Sequence changes in a minibinder against a sigma-70 family protein

The target was a sigma-70 family RNA polymerase sigma factor from Eubacteriales, possibly a single domain of it.

Target sequence: MPVQENNVKEQTWQDNQNKKDYLNGYLAAKRKEKMTLDQIQQLRLNEMCPSVKYDDMPHGSNITDMSGYAVKMDELMEELERDRLNAIEKYTEIYHKIKLVEDEREREILTYRYLLGERWEIICGIMGLSWRRIHQIHAKSLKNFKIA

Starting minibinder: MGAYDKMSELLEKFEKEAAKGTDEEKIKVLKSTQEEAKKLMKSIKESGELTKEQRLALRNEFIELLKMYMKELINKDVDELFDEFVKKLKKEE

Structure prediction before any mutation:
């Protein structure tokens, strides 16, 4: 086999992995949004439980700086807004590109997996197909999915 | 997480790790994946989640999917690479 054919196989497989990374973009954005929400909640919890009694302490209090809290809260809230807008943008892009895939079962698997975040066992049950068949269709859906 | 999701995770790990590298490096990833599959199938057997028939089907389907992926990744004889793996999995039922 010529070297040129080997390069085509490697390029095709790398393209499929790039497509998976792209398709994972919505759920990754949702995980980032969740992380920012959790940081906001942790900041609120830390502010709610300050230590105000220091009878035995030789040095100053551990009272949280209220202006530092406000600045950090503002930064996280702005990040949360960006996270939400990014997730909406990813969903919209991916949704429309999935619809361009001609095969219905390929579209369904891409939707369940990458937009709805379903586990493979659940997808098998919903579609009434074996585990092997689901993964075979998924592999073909990646080949047929176009980023551009 | 059920047995099928665990095997699906292993497939996805294989796809990611085998996506680049030389044919020899990809074969090393395959062999590592085969060893992880042996451990996972033993754990699945011990859990009692699946019947013997279901475990045999899962094993055979996993082997078939790995062969499908390897045929796209390398120019070597994929059947030879799987002969020893199949023998080891049959020994464990």
């Amino acid at each position: 086999m010529p070297v040129q054919e080997n390069n085509v196989k490697e390029q095709t497989w790398q393209d499929n992995q790039n497509k998976k990374d792209y398709l994972n973009g919505y759920l990754a954005a949702k995980r980032k949004e969740k992380m920012t929400l959790d940081q906001i909640q942790q900041l609120r919890l830390n502010e709610m439980c300050p230590s105000v009694k220091y009878d035995d302490m030789p040095h100053g209090s551990n009272i949280t700086d209220m202006s530092g809290y406000a600045v950090k809260m503002d930064e996280l809230m702005e990040e949360l807004e960006r996270d939400r807008l990014n997730a909406i943008e990813k969903y919209t892009e991916i949704y429309h590109k999935i619809k361009l895939v001609e095969d219905e079962r390929e579209r369904e698997i891409l939707t369940y997996r990458y937009l709805l975040g379903e586990r493979w066992e659940i997808i098998c049950g919903i579609m009434g197909l074996s585990w092997r068949r689901i993964h075979q269709i998924h592999a073909k859906s990646l080949k047929n999915f176009k980023i551009a | 997480m059920g047995a099928y999701d665990k095997m699906s995770e292993l497939l996805e790990k294989f796809e990611k790790e085998a996506a680049k590298g030389t044919d020899e490096e990809k074969i090393k990833v395959l062999k590592s994946t085969q060893e992880e599959a042996k451990k996972l199938m033993k754990s699945i057997k011990e859990s009692g989640e699946l019947t013997k028939e279901q475990r045999l089907a899962l094993r055979n389907e996993f082997i078939e999917l790995l062969k499908m992926y390897m045929k796209e990744l390398i120019n070597k004889d994929v059947d030879e690479l799987f002969d020893e793996f199949v023998k080891k999995l049959k020994k464990e039922e």

All structures and binding outcomes were predicted from modeled complexes, and none was measured.

Trial 1 applied Y4L+A19M+E61V to the starting design, the initial template. Binder Y4 and E61 both packed against target W131 and hydrogen-bonded to the target, while A19 grazed target W13. Engineered into the template, these changes were predicted to loosen binding greatly. No reliable pose emerged, possibly because contacts around W131 were disturbed.

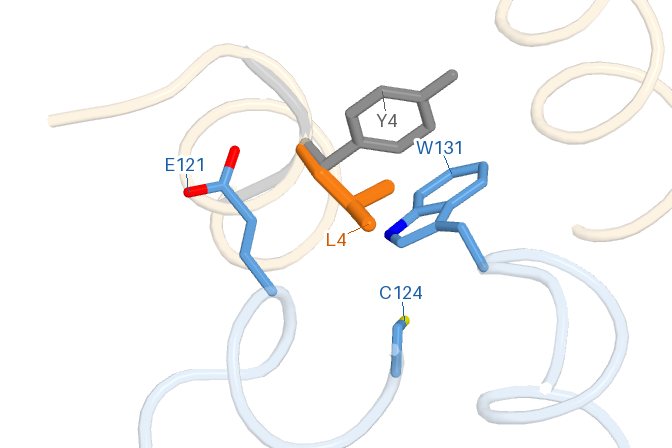
Y4L overlaid on the template pose near target E121, C124 and W131, with the old side chain gray, the new one orange and target residues blue. Only one of the repeated predictions is pictured each time, with dashes for its possible hydrogen bonds; the discussion ignores those that don't recur across predictions.

Trial 2 tested M7A+E12D in helix 1. Binder M7 rested on target W131, and E12 formed a salt bridge with target R113 and a hydrogen bond with W120. The predicted call was reduced binding. A7 still touched W131, but the shorter D12 paired with target K20 instead of its former partners. Either shortening could have been responsible.

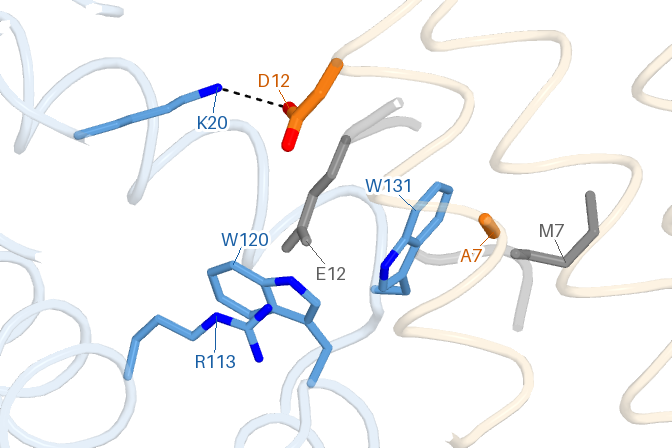
M7A+E12D with target K20, R113, W120 and W131.

Trial 3 tested A18S+I74A. Binder A18, in helix 1, had no steady target contact, and loop residue I74 only brushed target K9. The binder bearing these changes was predicted to engage the target far less tightly than the template. It had no dependable pose, which such sparse contacts did not explain.

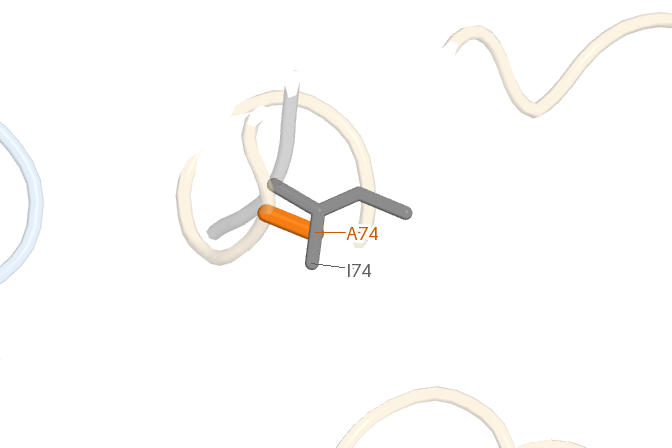
I74A overlaid on the template pose, with no target residue near enough to be drawn.

Trial 4 made L58G+E61M in helix 3. Both original residues lay against target W131, and E61 also hydrogen-bonded to the backbone of target R132. The pair was predicted to loosen binding greatly, and the complex could not be modeled with confidence. Glycine removes a packing side chain and tends to destabilize helices, while methionine cannot replace a carboxylate's hydrogen bonds.

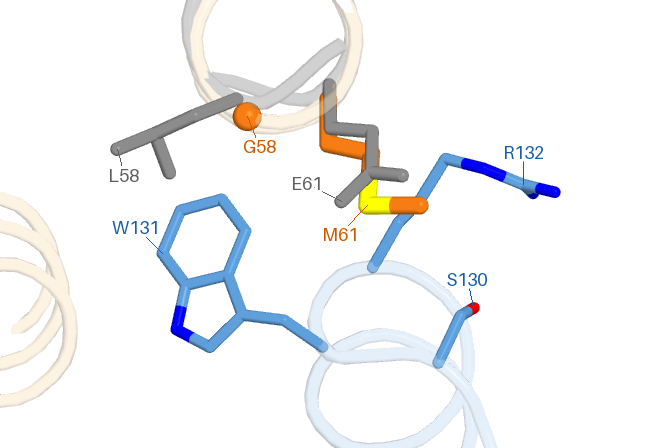
L58G+E61M overlaid on the template pose near target S130, W131 and R132.

Trial 5 combined E12D+L73M. Binder E12 contacted target R113 and W120, and L73, in helix 3, packed against target W13. The prediction was enhanced binding, and this variant became the template. D12 again bridged to target K20, and M73 stayed on W13. The flexible methionine may have fitted the indole ring better, though it was not tested alone.

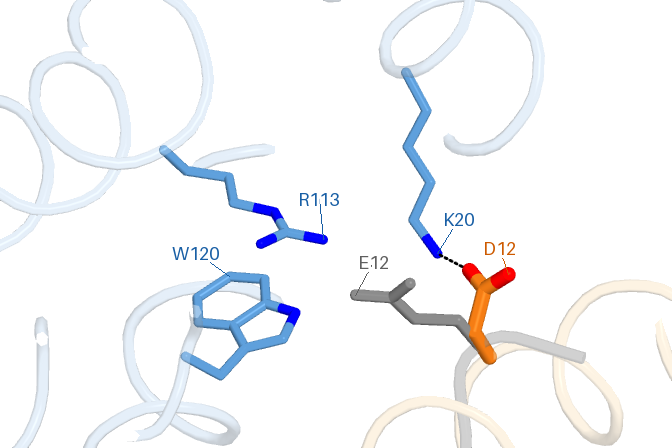
E12D with target K20, R113 and W120.

Trial 6 tested F62V+L65Y in helix 3. Binder F62 packed against target W131, and L65 against W131, R132 and H135. This variant was predicted to engage the target far less tightly than the template, with no credible pose. Valine may have left a gap beside W131, or tyrosine may have crowded a space suited to leucine.

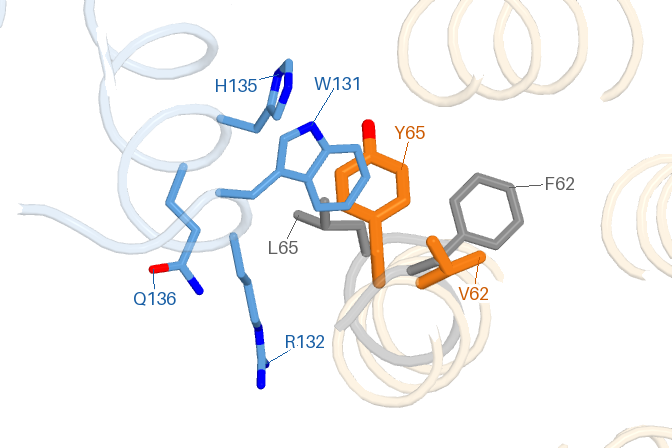
F62V+L65Y with target W131, R132, H135 and Q136.

Trial 7 tested K20R+E61Y. Binder K20, in a loop, barely reached target Q14, while E61 sat against target W131 and R132. Introduced into the template, the changes were predicted to weaken binding greatly, and no pose was trustworthy. Valine, methionine and tyrosine at position 61 had now all accompanied large predicted losses, suggesting a need for glutamate's backbone hydrogen bond, although none was isolated.

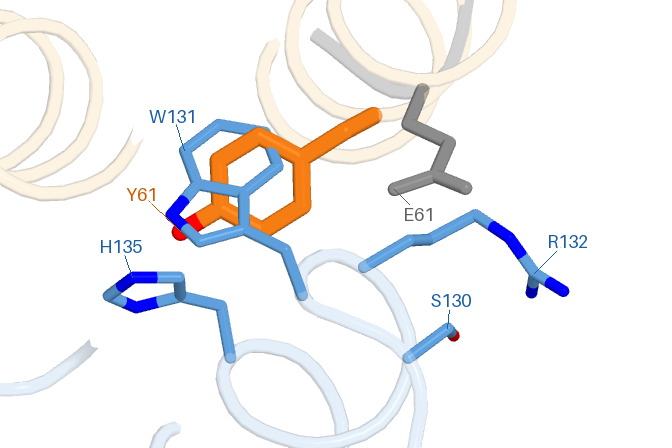
E61Y overlaid on the template pose near target S130, W131, R132 and H135.

Trial 8 made E64H+L65M in helix 3. Binder E64 formed a salt bridge with target R132, and L65 nestled among target W131, R132 and H135. The predicted call was sharply reduced binding, again without a reliable pose. Histidine removed a negative charge beside the arginine, and methionine, like tyrosine, may have matched the site less well than leucine.

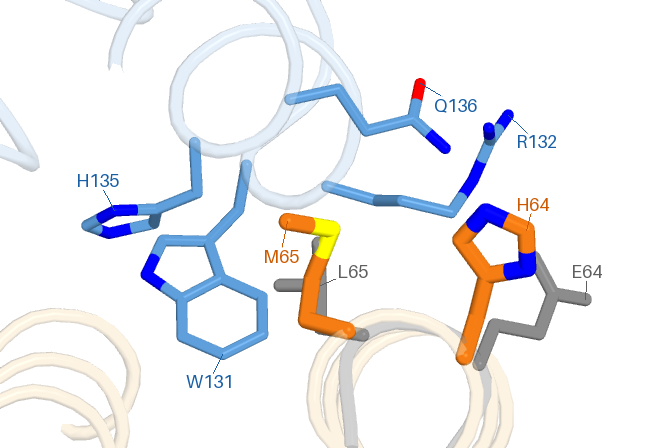
E64H+L65M overlaid on the template pose near target W131, R132, H135 and Q136.

Trial 9 tested E72Q+M73V at the end of helix 3. Both original residues touched target W13, and E72 formed a salt bridge with target K143. The variant was predicted to bind far less tightly than the template. Q72 only grazed target K9, V73 packed against K9 instead of W13, and the distant binder Y4 and D5 lost hydrogen bonds. Losing charge and reach at this end may have shifted the whole binder.

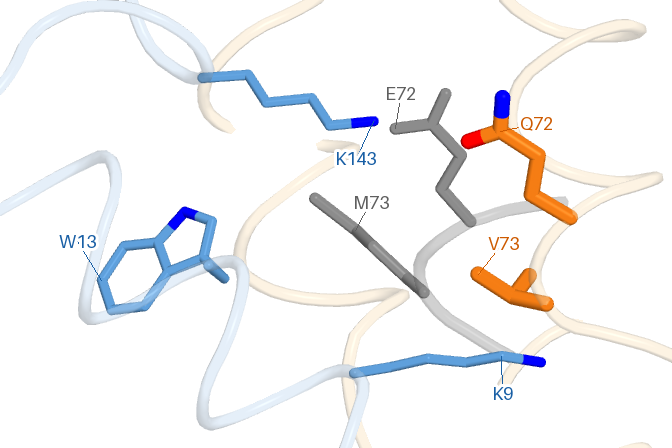
E72Q+M73V with target K9, W13 and K143.

Trial 10 combined M7A+K76V. Binder M7 touched target W131, while loop residue K76 had no lasting contact. Engineered into the template, the pair was predicted to tighten binding, and it was carried forward. A7 remained on W131, binder L11 gained packing there, and V76 stayed clear of the target. Alanine may have let helix 1 settle closer, but M7A had also appeared in the weaker trial 2 variant, so any benefit depended on context or came from K76V.

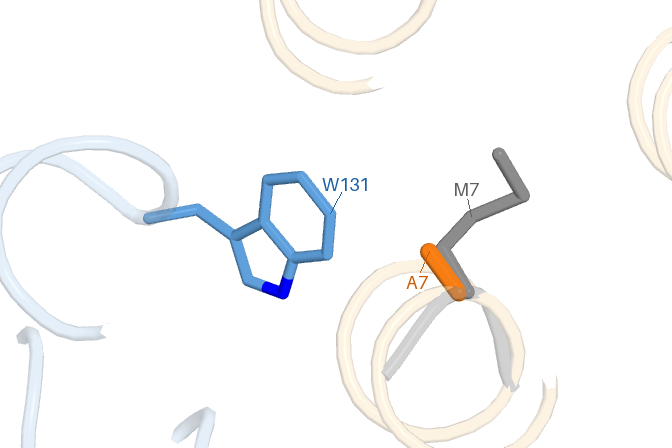
M7A with target W131.

Trial 11 tested K16T+A19S+I74F. In helix 1, binder K16 brushed target Q17 and A19 brushed E10, W13, Q14 and Q17, while the I74 backbone hydrogen-bonded to target K9. The prediction was reduced binding. T16 and S19 only grazed Q17, F74 made no steady contact, and binder L11, K71 and E72 lost interactions with target W131, K9 and K143, respectively. Threonine and serine favor helices less than the residues they replaced, which may have contributed.

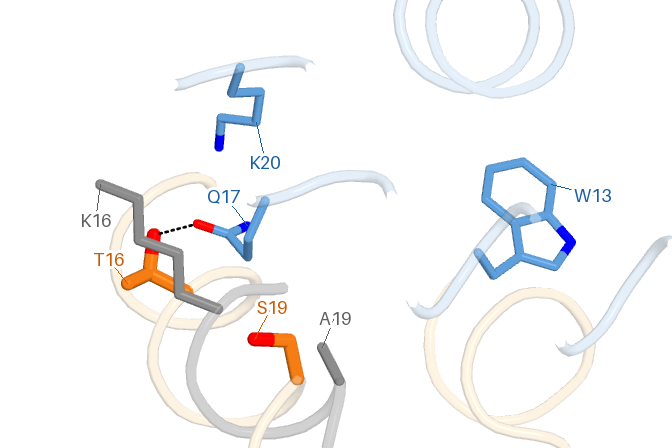
K16T+A19S with target W13, Q17 and K20.

Trial 12 tested K16T+A19S+N75M. Binder K16 and A19 made the same light contacts, and loop residue N75 hydrogen-bonded to target N6 and K9. This binder was predicted to engage the target far less tightly than the template. S19 packed against target W13, M75 replaced the hydrogen bonds with packing, and binder L11 and E61 lost contacts with target W131 and R132. The larger drop than in trial 11 suggested that this polar patch preferred asparagine, though the variants also differed at position 74.

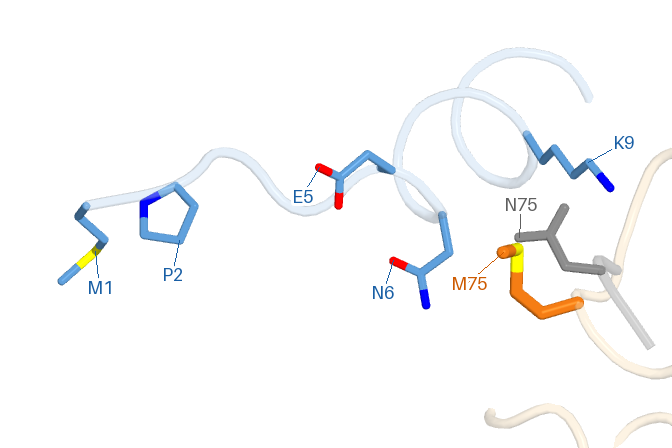
N75M with target M1, P2, E5, N6 and K9.

Trial 13 made S8F+E15M in helix 1. Binder S8 touched target W120 and hydrogen-bonded to W131 and H135, while E15 lay on target W13 and formed a salt bridge with target K20. The changes were predicted to loosen binding greatly. F8 packed against W120, W131, I134 and H135, and M15 stayed on W13, but both positions lost their polar bonds, and binder D5 switched from target R119 to R113. Added hydrophobic contact apparently did not compensate.

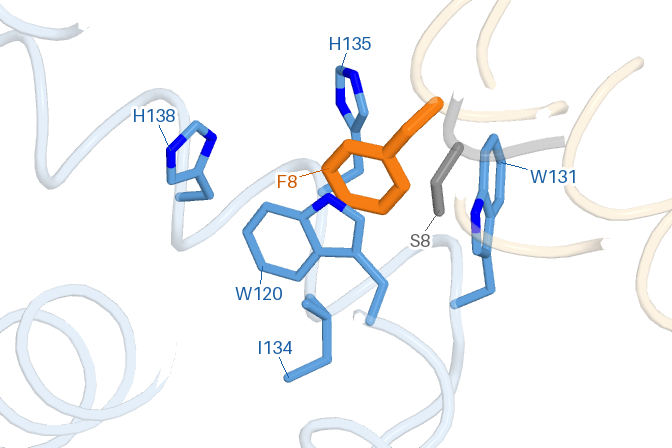
S8F with target W120, W131, I134, H135 and H138.

Trial 14 combined G2S+Q34M+M68D. Binder G2, in the N-terminal loop, grazed target E121, Q34 in helix 2 had no steady contact, and M68 in helix 3 rested on target Q136. The predicted call was enhanced binding, and the variant became the template. S2 hydrogen-bonded to E121, D68 formed a salt bridge with target R132 and a hydrogen bond with Q136, and M34 remained off the interface. Binder A19 gained packing on target W13, while N75 lost its bond to N6. The new polar pairings offered a plausible explanation, though no change was isolated.

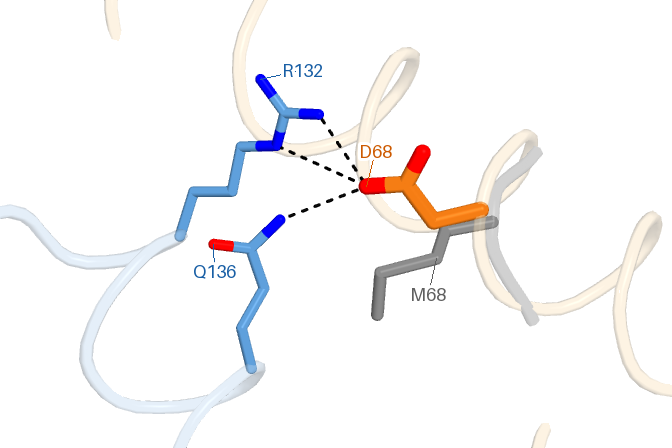
M68D with target R132 and Q136.

Trial 15 tested S8W+E15Q. Binder S8 hydrogen-bonded to target W131 and H135, and E15 contacted target W13 and K20. The variant was predicted to bind far less tightly than the template. It adopted a different pose, with W8 against target W131, R132 and H135 and Q15 against W131. Tryptophan was probably too large for the serine's site, and glutamine could not keep the salt bridge.

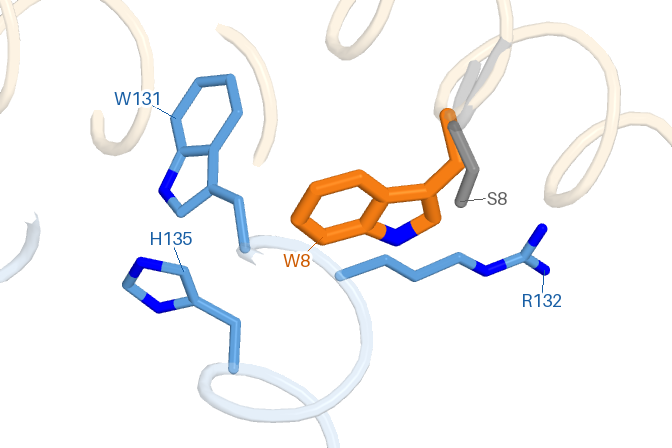
S8W with target W131, R132 and H135, the earlier binder overlaid on the variant's pose.

Trial 16 tested S8Y+K71E. Binder S8 sat among target W120, W131 and H135, and the backbone of K71, in helix 3, hydrogen-bonded to target K9. Built into the template, the pair was predicted to loosen binding greatly. Y8 packed against W120, H135 and H138 and hydrogen-bonded to target K20, but lost serine's bonds, and E71 made no steady contact. Each aromatic at position 8 had accompanied a large predicted loss, pointing to a need for a small polar residue, although each came with another change.

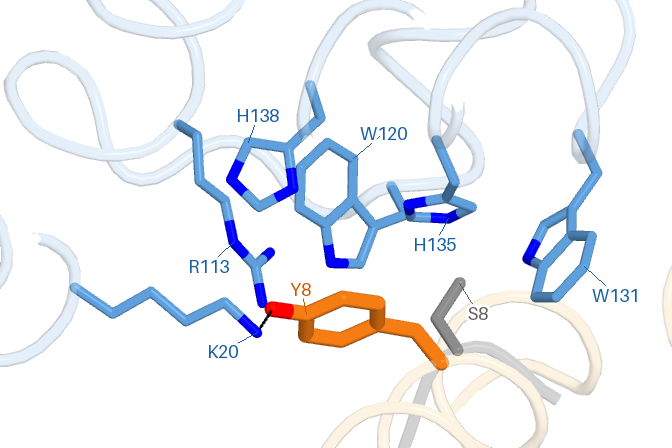
S8Y with target K20, R113, W120, W131, H135 and H138.

The best design came from trial 14 and carried G2S+M7A+E12D+Q34M+M68D+L73M+K76V. It had a confidently modeled interface and was predicted to bind far better than the starting design.

Final minibinder: MSAYDKASELLDKFEKEAAKGTDEEKIKVLKSTMEEAKKLMKSIKESGELTKEQRLALRNEFIELLKDYMKEMINVDVDELFDEFVKKLKKEE

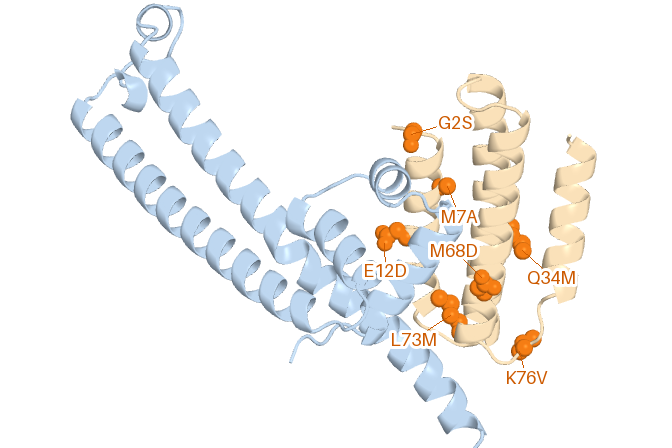
The final complex, with the target pale blue, the binder pale orange and side chains that differ from the start as orange spheres.

Overall, the predictions favored a binder that enclosed target W131 with the hydrophobic side chains of Y4, L11, L58, F62 and L65, with alanine sufficient at position 7 and a small, hydrogen-bonding serine at position 8. Target W13 provided a second packing site for binder E15, A19, Y69, E72 and M73. Around these tryptophans, the favored design placed acids against the target's basic residues: D5 at R119, D12 and E15 at K20, E61, E64 and D68 at R132, and E72 at K143. Binder S2 and N75 added hydrogen bonds to target E121 and K9 at the edges. The predictions, all from combined changes, argued against aromatics at position 8, shrinking positions 58 or 62, replacing L65, and trading the acids at 15, 61, 64 and 72 or the asparagine at 75 for side chains unable to keep their polar interactions.